Student: The target is Nodulation protein A from Rhizobium tropici: MRSKVRWRLCWENELELAEHIELADFFRMTYGPTGPFNAKPFEGSRSWAGARPELRLIAYDANGVAAHLGLLRRFIKIGAIDQLVGELGLYGVRPDLEGLGIGHSVHAMLPVFGELAVPFAFGTVRPALQKHIERFGRYGPVTILSGIRVSSTLPEARLDKPPTRIDDALVIVLPIGRSISDWPAGTVIDRNGPEL

The starting nanobody, numbered sequentially along its chain, is: DVQLVESGGGLVQAGGSLRLSCAASGFTYETLIEYWGRQAPGKGREWVSDIFVSSGSTYYASSVKGRFTISRDNAKNTLYLQMNNLKPEDTALYYCVKFLFLNRFEFLEVWGQGTQVTVSS

Modelled complex:
């Protein structure tokens, strides 16, 4: 018996309330087991935790939402350079479908990156996941950078003084129509806002 | 409707070779990415190799690089995995996956049922 999964690429404004509710349920299911506070942003109908995605890649099967990847165009600061990127995040996979890999989801978005005119796709992965990434190998033209510290604001920060968090991260870079050598050399990145 | 059928598995001694095939029937959609995955008994799924159909670029998991070769016959719409210097740890159910481009905003990911590869020491 063959399995199949249908992937849909849609702009954030194309999602209806029912789809936000469905995604919120999906994120509570997929993020809840990863830590005691990780499901909290998705209570009710909220389908994002920190920064809201501009674009979503959503997989569906007979049981509903199977996987998700969000994209947001933003400027990040790499050392002294303001760099435009398409940030990837808000990744989730239903446990029965593990093995899809984030690299394949990124490649399904390749046609979109050209239309958005972003010079790089950018993402962060916790260093604790390094062995999982190494076990599955490298994805295509993606470069993985280690030794990077990333500053982000907290998603529920106070209005008058948003706190920041600095994390060690593996940084995933996909150049779009250019060389990885065009990526700025800094080892400190300011996300200029909440994590996606 | 698209159906994928893997073949070419079997029992082989360590150091041996096998060639897996993945045939697709009846589809008119362009494929975007095709890949081989495997699942050993009692373990999670593992990505093995992929090929980007338009560019022909190929990529391999570190555990198989240099021993396995992914290729494609465009005329027959068939995906291959040439496996050389097989080791007991390569024992797994091998399955192919295709990403089908339905339109600009929709992709269908389809799996076959797999073909068993067993490598004896």
């Amino acid at each position: 018996m063959r399995s199949k999964v249908r992937w849909r690429l849609c702009w954030e404004n194309e999602l209806e309330l029912a789809e936000h509710i469905e995604l919120a349920d999906f994120f509570r299911m997929t993020y809840g087991p990863t830590g005691p506070f990780n499901a909290k942003p998705f209570e009710g109908s909220r389908s994002w935790a920190g920064a809201r995605p501009e674009l979503r890649l959503i997989a569906y099967d007979a049981n509903g939402v199977a996987a998700h990847l969000g994209l947001l165009r933003r400027f990040i600061k790499i050392g002294a350079i303001d760099q435009l990127v398409g940030e990837l995040g808000l990744y989730g996979v239903r446990p029965d479908l593990e093995g899809l890999g984030i690299g394949h989801s990124v490649h399904a978005m390749l046609p979109v990156f050209g239309e958005l005119a972003v010079p790089f796709a950018f993402g962060t992965v916790r260093p604790a996941l390094q062995k999982h990434i190494e076990r599955f190998g490298r994805y295509g033209p993606v470069t993985i950078l280690s030794g990077i510290r990333v500053s982000s604001t907290l998603p529920e920060a106070r209005l008058d003084k948003p706190p920041t968090r600095i994390d060690d991260a593996l940084v995933i870079v996909l150049p779009i129509g250019r060389s990885i050598s065009d990526w700025p050399a800094g080892t400190v990145i300011d996300r200029n806002g909440p994590e996606l | 409707d698209v159906q994928l059928v893997e073949s070419g598995g079997g029992l082989v001694q360590a150091g041996g070779s096998l060639r897996l095939s993945c045939a697709a029937s009846g589809f008119t959609y362009e494929t975007l990415i095709e890949y081989w995955g495997r699942q050993a008994p009692g373990k999670g799924r593992e990505w093995v190799s992929d090929i980007f159909v338009s560019s022909g670029s190929t990529y391999y998991a570190s555990s198989v690089k240099g021993r396995f070769t992914i290729s494609r016959d465009n005329a027959k719409n068939t995906l291959y995995l040439q496996m050389n210097n097989l080791k007991p740890e390569d024992t797994a159910l091998y399955y192919c996956v295709k990403f089908l481009f339905l339109n600009r905003f929709e992709f269908l990911e389809v799996w076959g049922q797999g073909t068993q590869v067993t490598v004896s020491s």

Tutor: Every structure and every effect on binding here is a computational prediction, not a measurement.

Student: In the binder's CDR3, is Phe101 to Arg with Phe105 to Tyr neutral for binding?

Tutor: No, it's predicted to be beneficial, and this becomes the running best. Phe101 has no stable contact, whereas Arg101 grazes target Glu115, perhaps offering a favorable charge. Tyr105 keeps the backbone hydrogen bond and packing with target Leu9. Neither mutation can be credited alone.

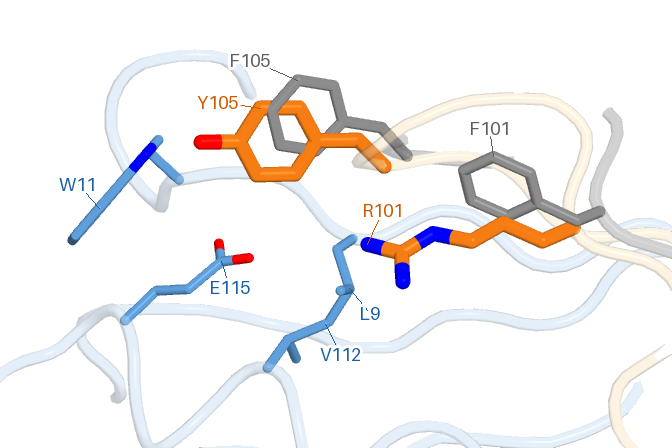
Phe101 to Arg and Phe105 to Tyr near target Leu9 and Glu115, with old side chains gray, new ones orange and target residues blue. Here and below, any dashes link polar atoms that lie close in one sampled model; some don't hold up in repeat predictions, and the text doesn't count them.

Student: Sort Tyr35 to Ser with Glu109 to Tyr: stronger binder, weaker binder, or no change.

Tutor: No real change is predicted, so neither is kept. In CDR1, Ser35 loses a hydrogen bond to target Leu100. In CDR3, Tyr109 bonds to the target backbone from Leu100 to Ile102, possibly compensating.

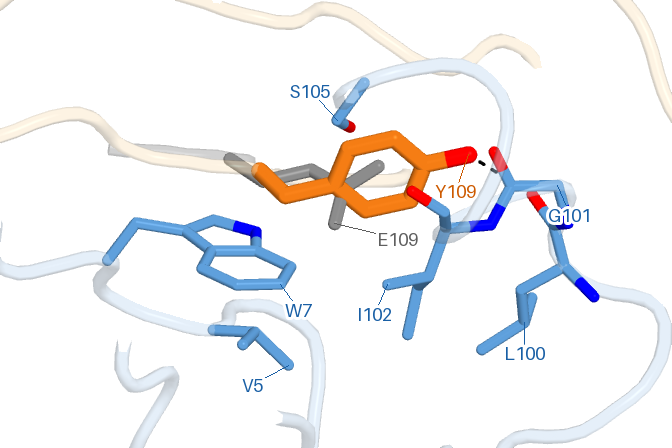
Glu109 to Tyr near target Val5, Leu100 and Ile102.

Student: If Ile33 to Met and Phe99 to Tyr were the only differences from the running best, would binding remain the same?

Tutor: No, it's expected to decrease slightly. Binder residue 33 moves from target His104 to Ala108, while Tyr99 trades packing against target Trp7 for hydrogen bonds to Ser105. Those bonds may not repay the cost of burying a hydroxyl.

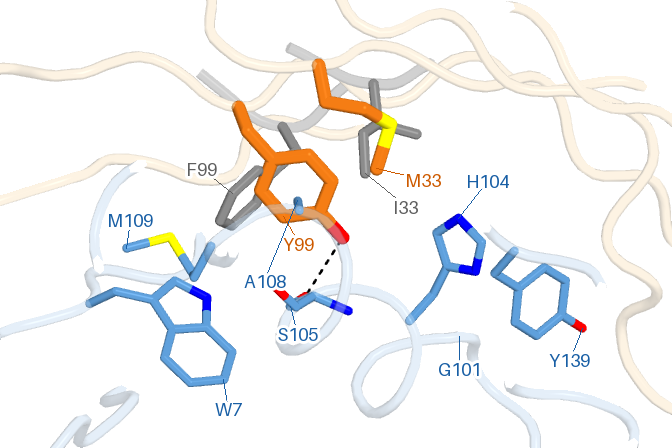
Ile33 to Met and Phe99 to Tyr near target His104, Ser105 and Ala108.

Student: Is Phe107 to Leu with Glu109 to Tyr a neutral change?

Tutor: No, it's modelled as detrimental. Both keep their backbone bonds to the target strand, but Leu107 exchanges target Leu9 for Ala108, and Tyr109 again reaches the target's Leu100 loop. These contacts don't clearly explain the loss.

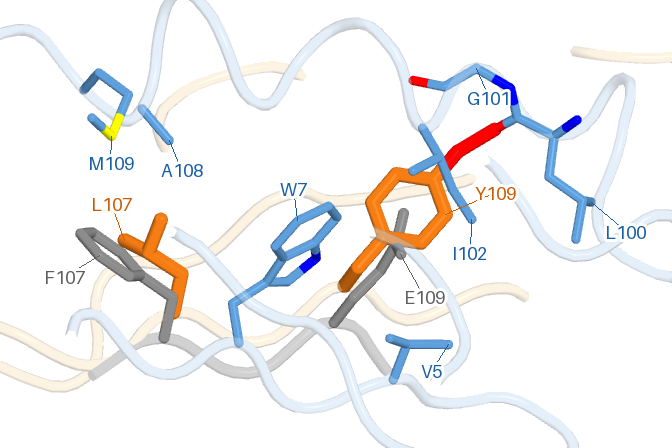
Phe107 to Leu and Glu109 to Tyr near target Trp7, Leu100 and Ala108.

Student: Where does Phe52 to Tyr with Tyr105 to Phe belong: stronger, weaker, or unchanged?

Tutor: About unchanged, by prediction. In CDR2, Tyr52 adds hydrogen bonds to target His107 and Tyr139, perhaps offset by binder Asp50 losing its salt bridge to target Arg138. Phe105 holds target Leu9 as before.

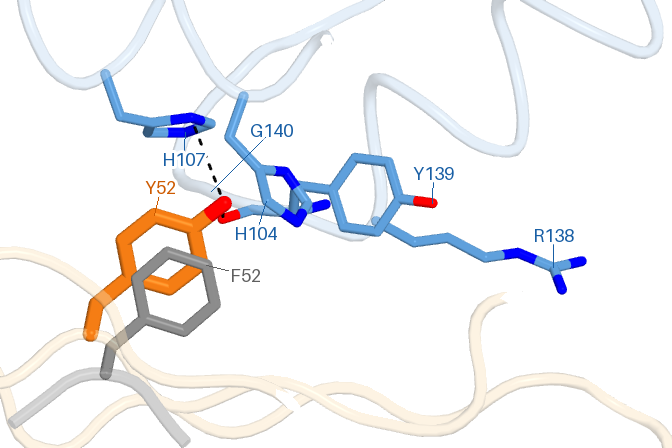
Phe52 to Tyr near target His107 and Tyr139.

Student: With only Tyr105 to Ile and Phe107 to Tyr, would binding stay the same?

Tutor: Yes, predicted binding is similar. Ile105 stops packing against target Leu9, while Tyr107 adds target Met109 and Val112. The binder shifts, but both backbone bonds survive, which may explain the tolerance.

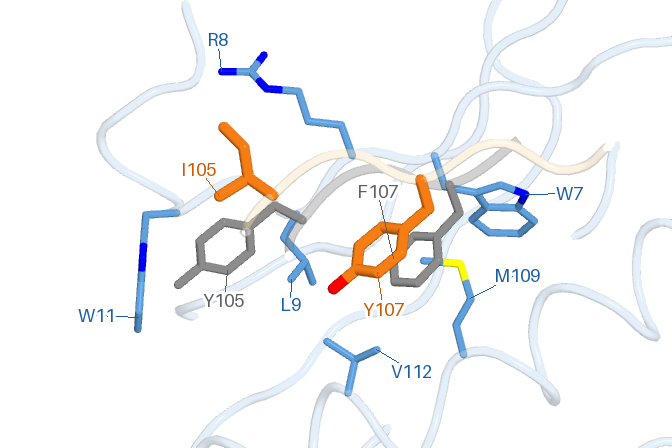
Tyr105 to Ile and Phe107 to Tyr near target Trp7, Leu9 and Met109.

Student: Is Glu106 to Leu neutral for binding?

Tutor: Yes, it's computed to be neutral. In CDR3, Glu106 only brushes target Arg6 and Trp7, and Leu106 rests against target Arg8 without evident benefit.

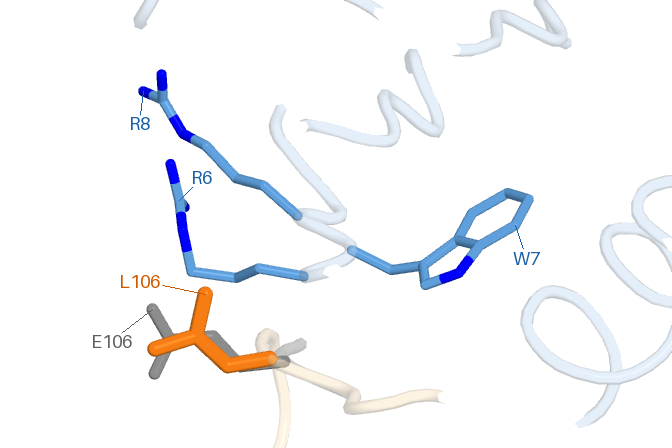
Glu106 to Leu near target Arg6, Trp7 and Arg8.

Student: Classify Phe99 to Thr with Arg104 to Tyr: stronger, weaker, or no change.

Tutor: No appreciable change is expected. Thr99 leaves target Trp7 and Ala108 for Met109 and a hydrogen bond to Ser105. Tyr104 gives up the salt bridge to target Glu115, suggesting that bridge is dispensable here.

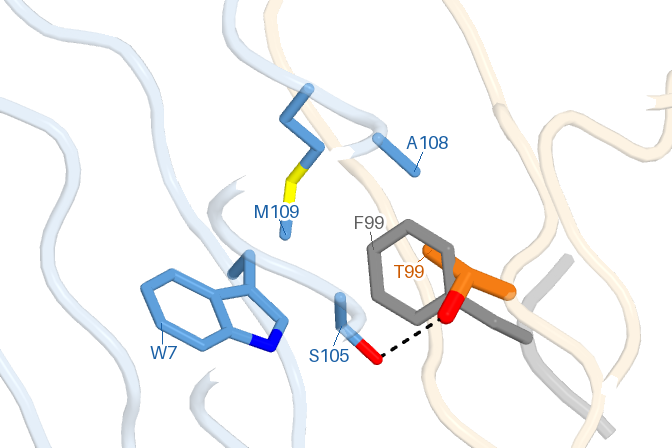
Phe99 to Thr near target Trp7, Ser105 and Met109.

Student: Would binding hold steady with just Glu34 to Met and Tyr105 to Phe?

Tutor: No, it's predicted to decrease. Neither side chain at binder position 34 has a lasting target contact, and Phe105 retains target Leu9, yet the binder repositions. An indirect effect through CDR1 is plausible, though not isolated.

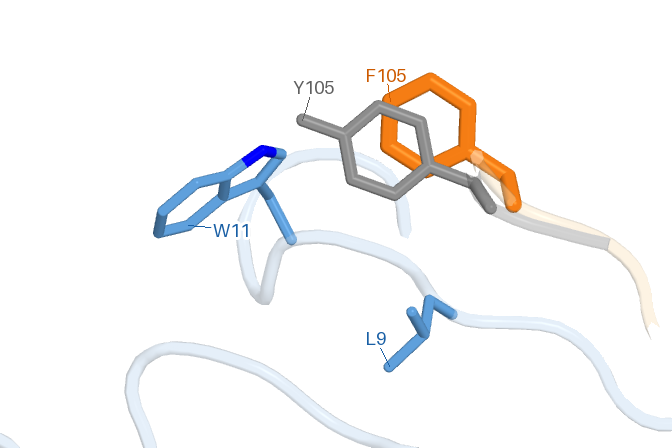
Tyr105 to Phe near target Leu9 and Trp11.

Student: Is Tyr59 to Gln, in CDR2, a neutral mutation?

Tutor: Yes, neutral in the prediction, although the pose moves. Gln59 loses the hydrogen bond to target Arg138's backbone but still lies against that residue, which may suffice.

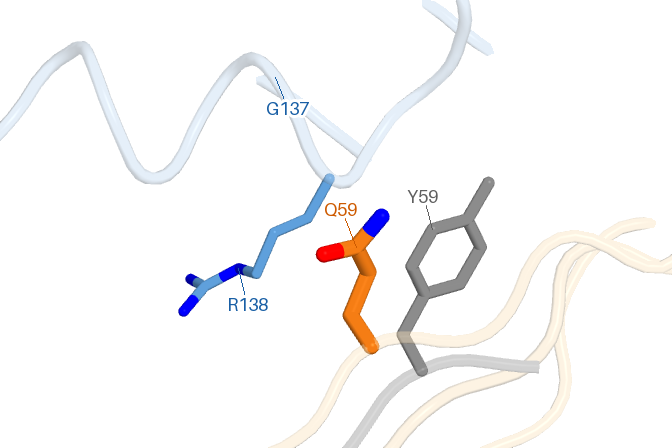
Tyr59 to Gln near target Gly137 and Arg138.

Student: Which bin takes Tyr59 to Glu: stronger, weaker, or no change?

Tutor: No change, as modelled. Glu59 touches target Arg138 and Tyr139 and bonds to the latter's backbone. This position seems to accept quite different polar side chains.

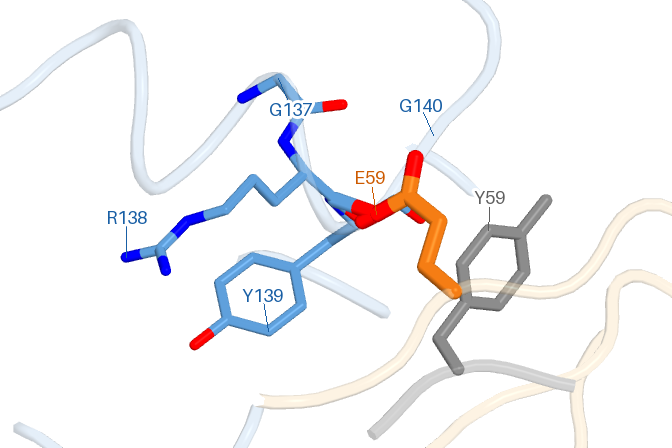
Tyr59 to Glu near target Arg138 and Tyr139.

Student: If only Phe99 to Leu and Phe107 to Leu distinguished a design from the running best, would binding remain the same?

Tutor: No, it's predicted to increase greatly, and both enter the running best. Leu99 leaves target Trp7 and Ala108 for His104. Leu107 loses target Leu9 but keeps Trp7 and gains Ser105, Ala108 and Met109 on the helix. Binder Arg101 and Glu109 gain hydrogen bonds to target Ala108 and Trp7, respectively. Two smaller hydrophobic side chains may let CDR3 settle between strand and helix. Since Leu107 paired with Tyr109 fares worse, its neighbors probably matter.

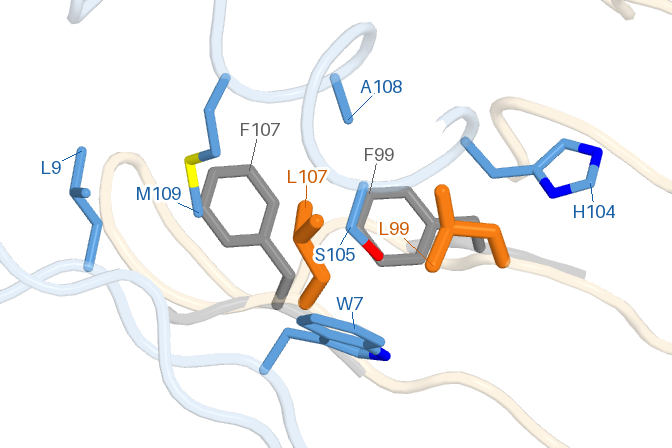
Phe99 to Leu and Phe107 to Leu near target Trp7, His104 and Met109.

Student: Is Leu107 to Phe with Glu109 to Asp neutral?

Tutor: Yes, about neutral by computation, so neither carries forward. The pose shifts, with Phe107 trading target Ser105 and Ala108 for Leu57 and Val112, and Asp109 bonding to target Trp7 and Ser105. A ring apparently still fits in this combination.

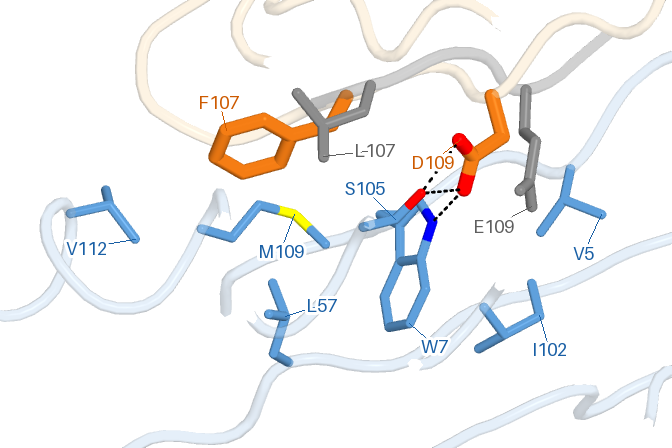
Leu107 to Phe and Glu109 to Asp near target Trp7, Leu57 and Ser105.

Student: Sort Ser54 to Lys: stronger binder, weaker binder, or no change.

Tutor: A slightly stronger binder is predicted, making this the running best. Neither residue at this CDR2 position contacts the target consistently, and binder Asp50 loses its salt bridge to target Arg138, so the contacts leave the gain unexplained.

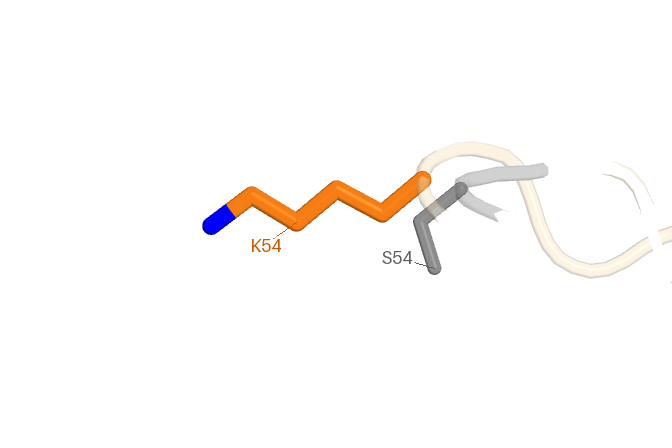
Ser54 to Lys, with no target residue close enough to draw.

Student: Would binding stay level with Tyr105 to Met and Glu109 to Leu?

Tutor: Yes, it's expected to stay about level. Met105 loses target Val112, and Leu109 loses packing with target Val5 and the hydrogen bond to Trp7. Both preserve their backbone pairing, which may matter more.

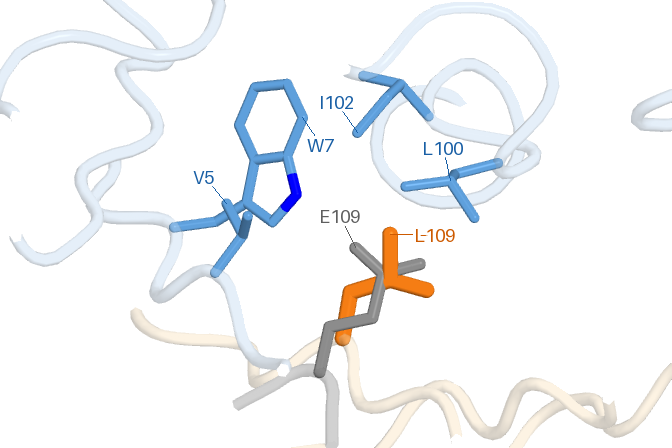
Glu109 to Leu near target Val5 and Trp7.

Student: Is Ile33 to Tyr with Arg104 to His neutral for binding?

Tutor: No, it's predicted to be severely detrimental. Tyr33 gains a hydrogen bond to target His104, while binder Asp50 loses its own. The binder's new histidine cannot maintain the salt bridge to target Glu115. Since losing that bridge is tolerated elsewhere, crowding by Tyr33 is a possible cause, but this trial cannot separate the two.

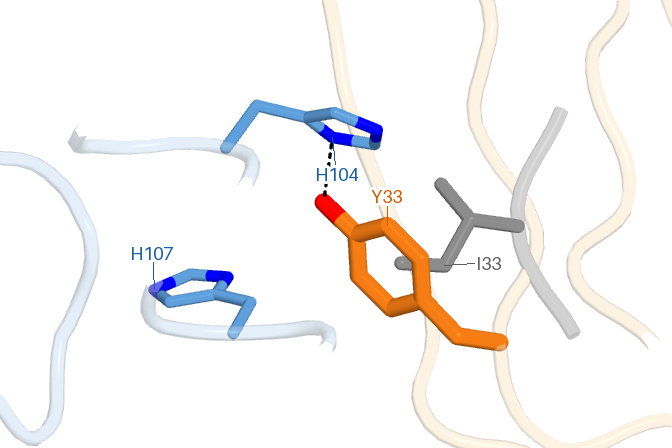
Ile33 to Tyr near target His104 and His107.

Student: How does Tyr29 to Gly sort: stronger, weaker, or no change?

Tutor: Weaker, according to the prediction. Neither residue holds a target contact, but binder Tyr35 and Asp50 both lose their interactions with target His104. Flexible glycine may loosen CDR1.

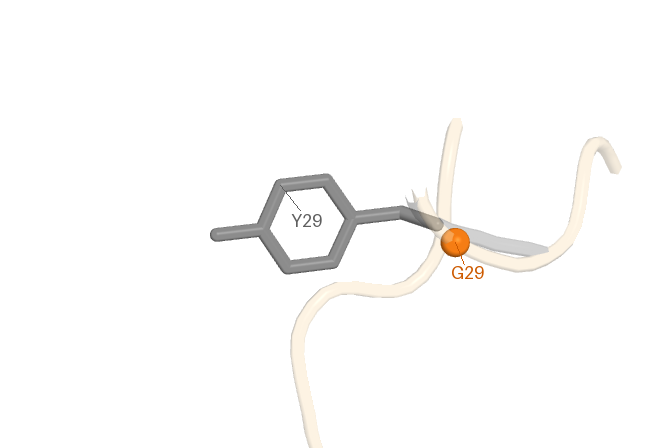
Tyr29 to Gly, with no target residue close enough to draw.

Student: Which design is best overall?

Tutor: The one carrying Ser54 to Lys, Phe99 to Leu, Phe101 to Arg, Phe105 to Tyr and Phe107 to Leu. Its interface is confidently modelled, and it's predicted to bind far better than the start: DVQLVESGGGLVQAGGSLRLSCAASGFTYETLIEYWGRQAPGKGREWVSDIFVKSGSTYYASSVKGRFTISRDNAKNTLYLQMNNLKPEDTALYYCVKLLRLNRYELLEVWGQGTQVTVSS

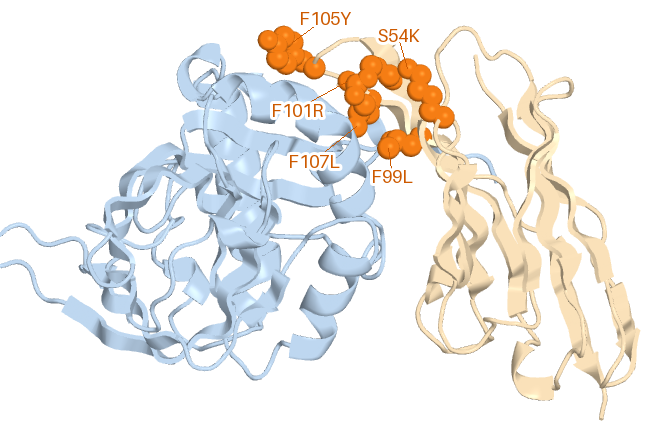
The final complex, with the target pale blue, the binder pale orange and side chains that differ from the start as orange spheres.

Student: What does this target want from a binder?

Tutor: The predictions favor backbone pairing of binder residues 105, 107, 109 and 111 with target Leu9, Trp7, Val5 and Ser3, with some side-chain freedom at 105 and 109. Above all, they favor leucines together at binder 99 and 107, against the target helix. Binder Arg101 and Arg104 provide polar contacts along that helix, Ile33, Tyr35 and Asp50 meet target His104, and binder aromatics cover target Arg138 and Tyr139.

They discourage the binder pairs Tyr33 with His104, Leu107 with Tyr109, Met34 with Phe105 and, mildly, Met33 with Tyr99. They also disfavor glycine at binder 29, so a position without target contacts isn't necessarily free to change.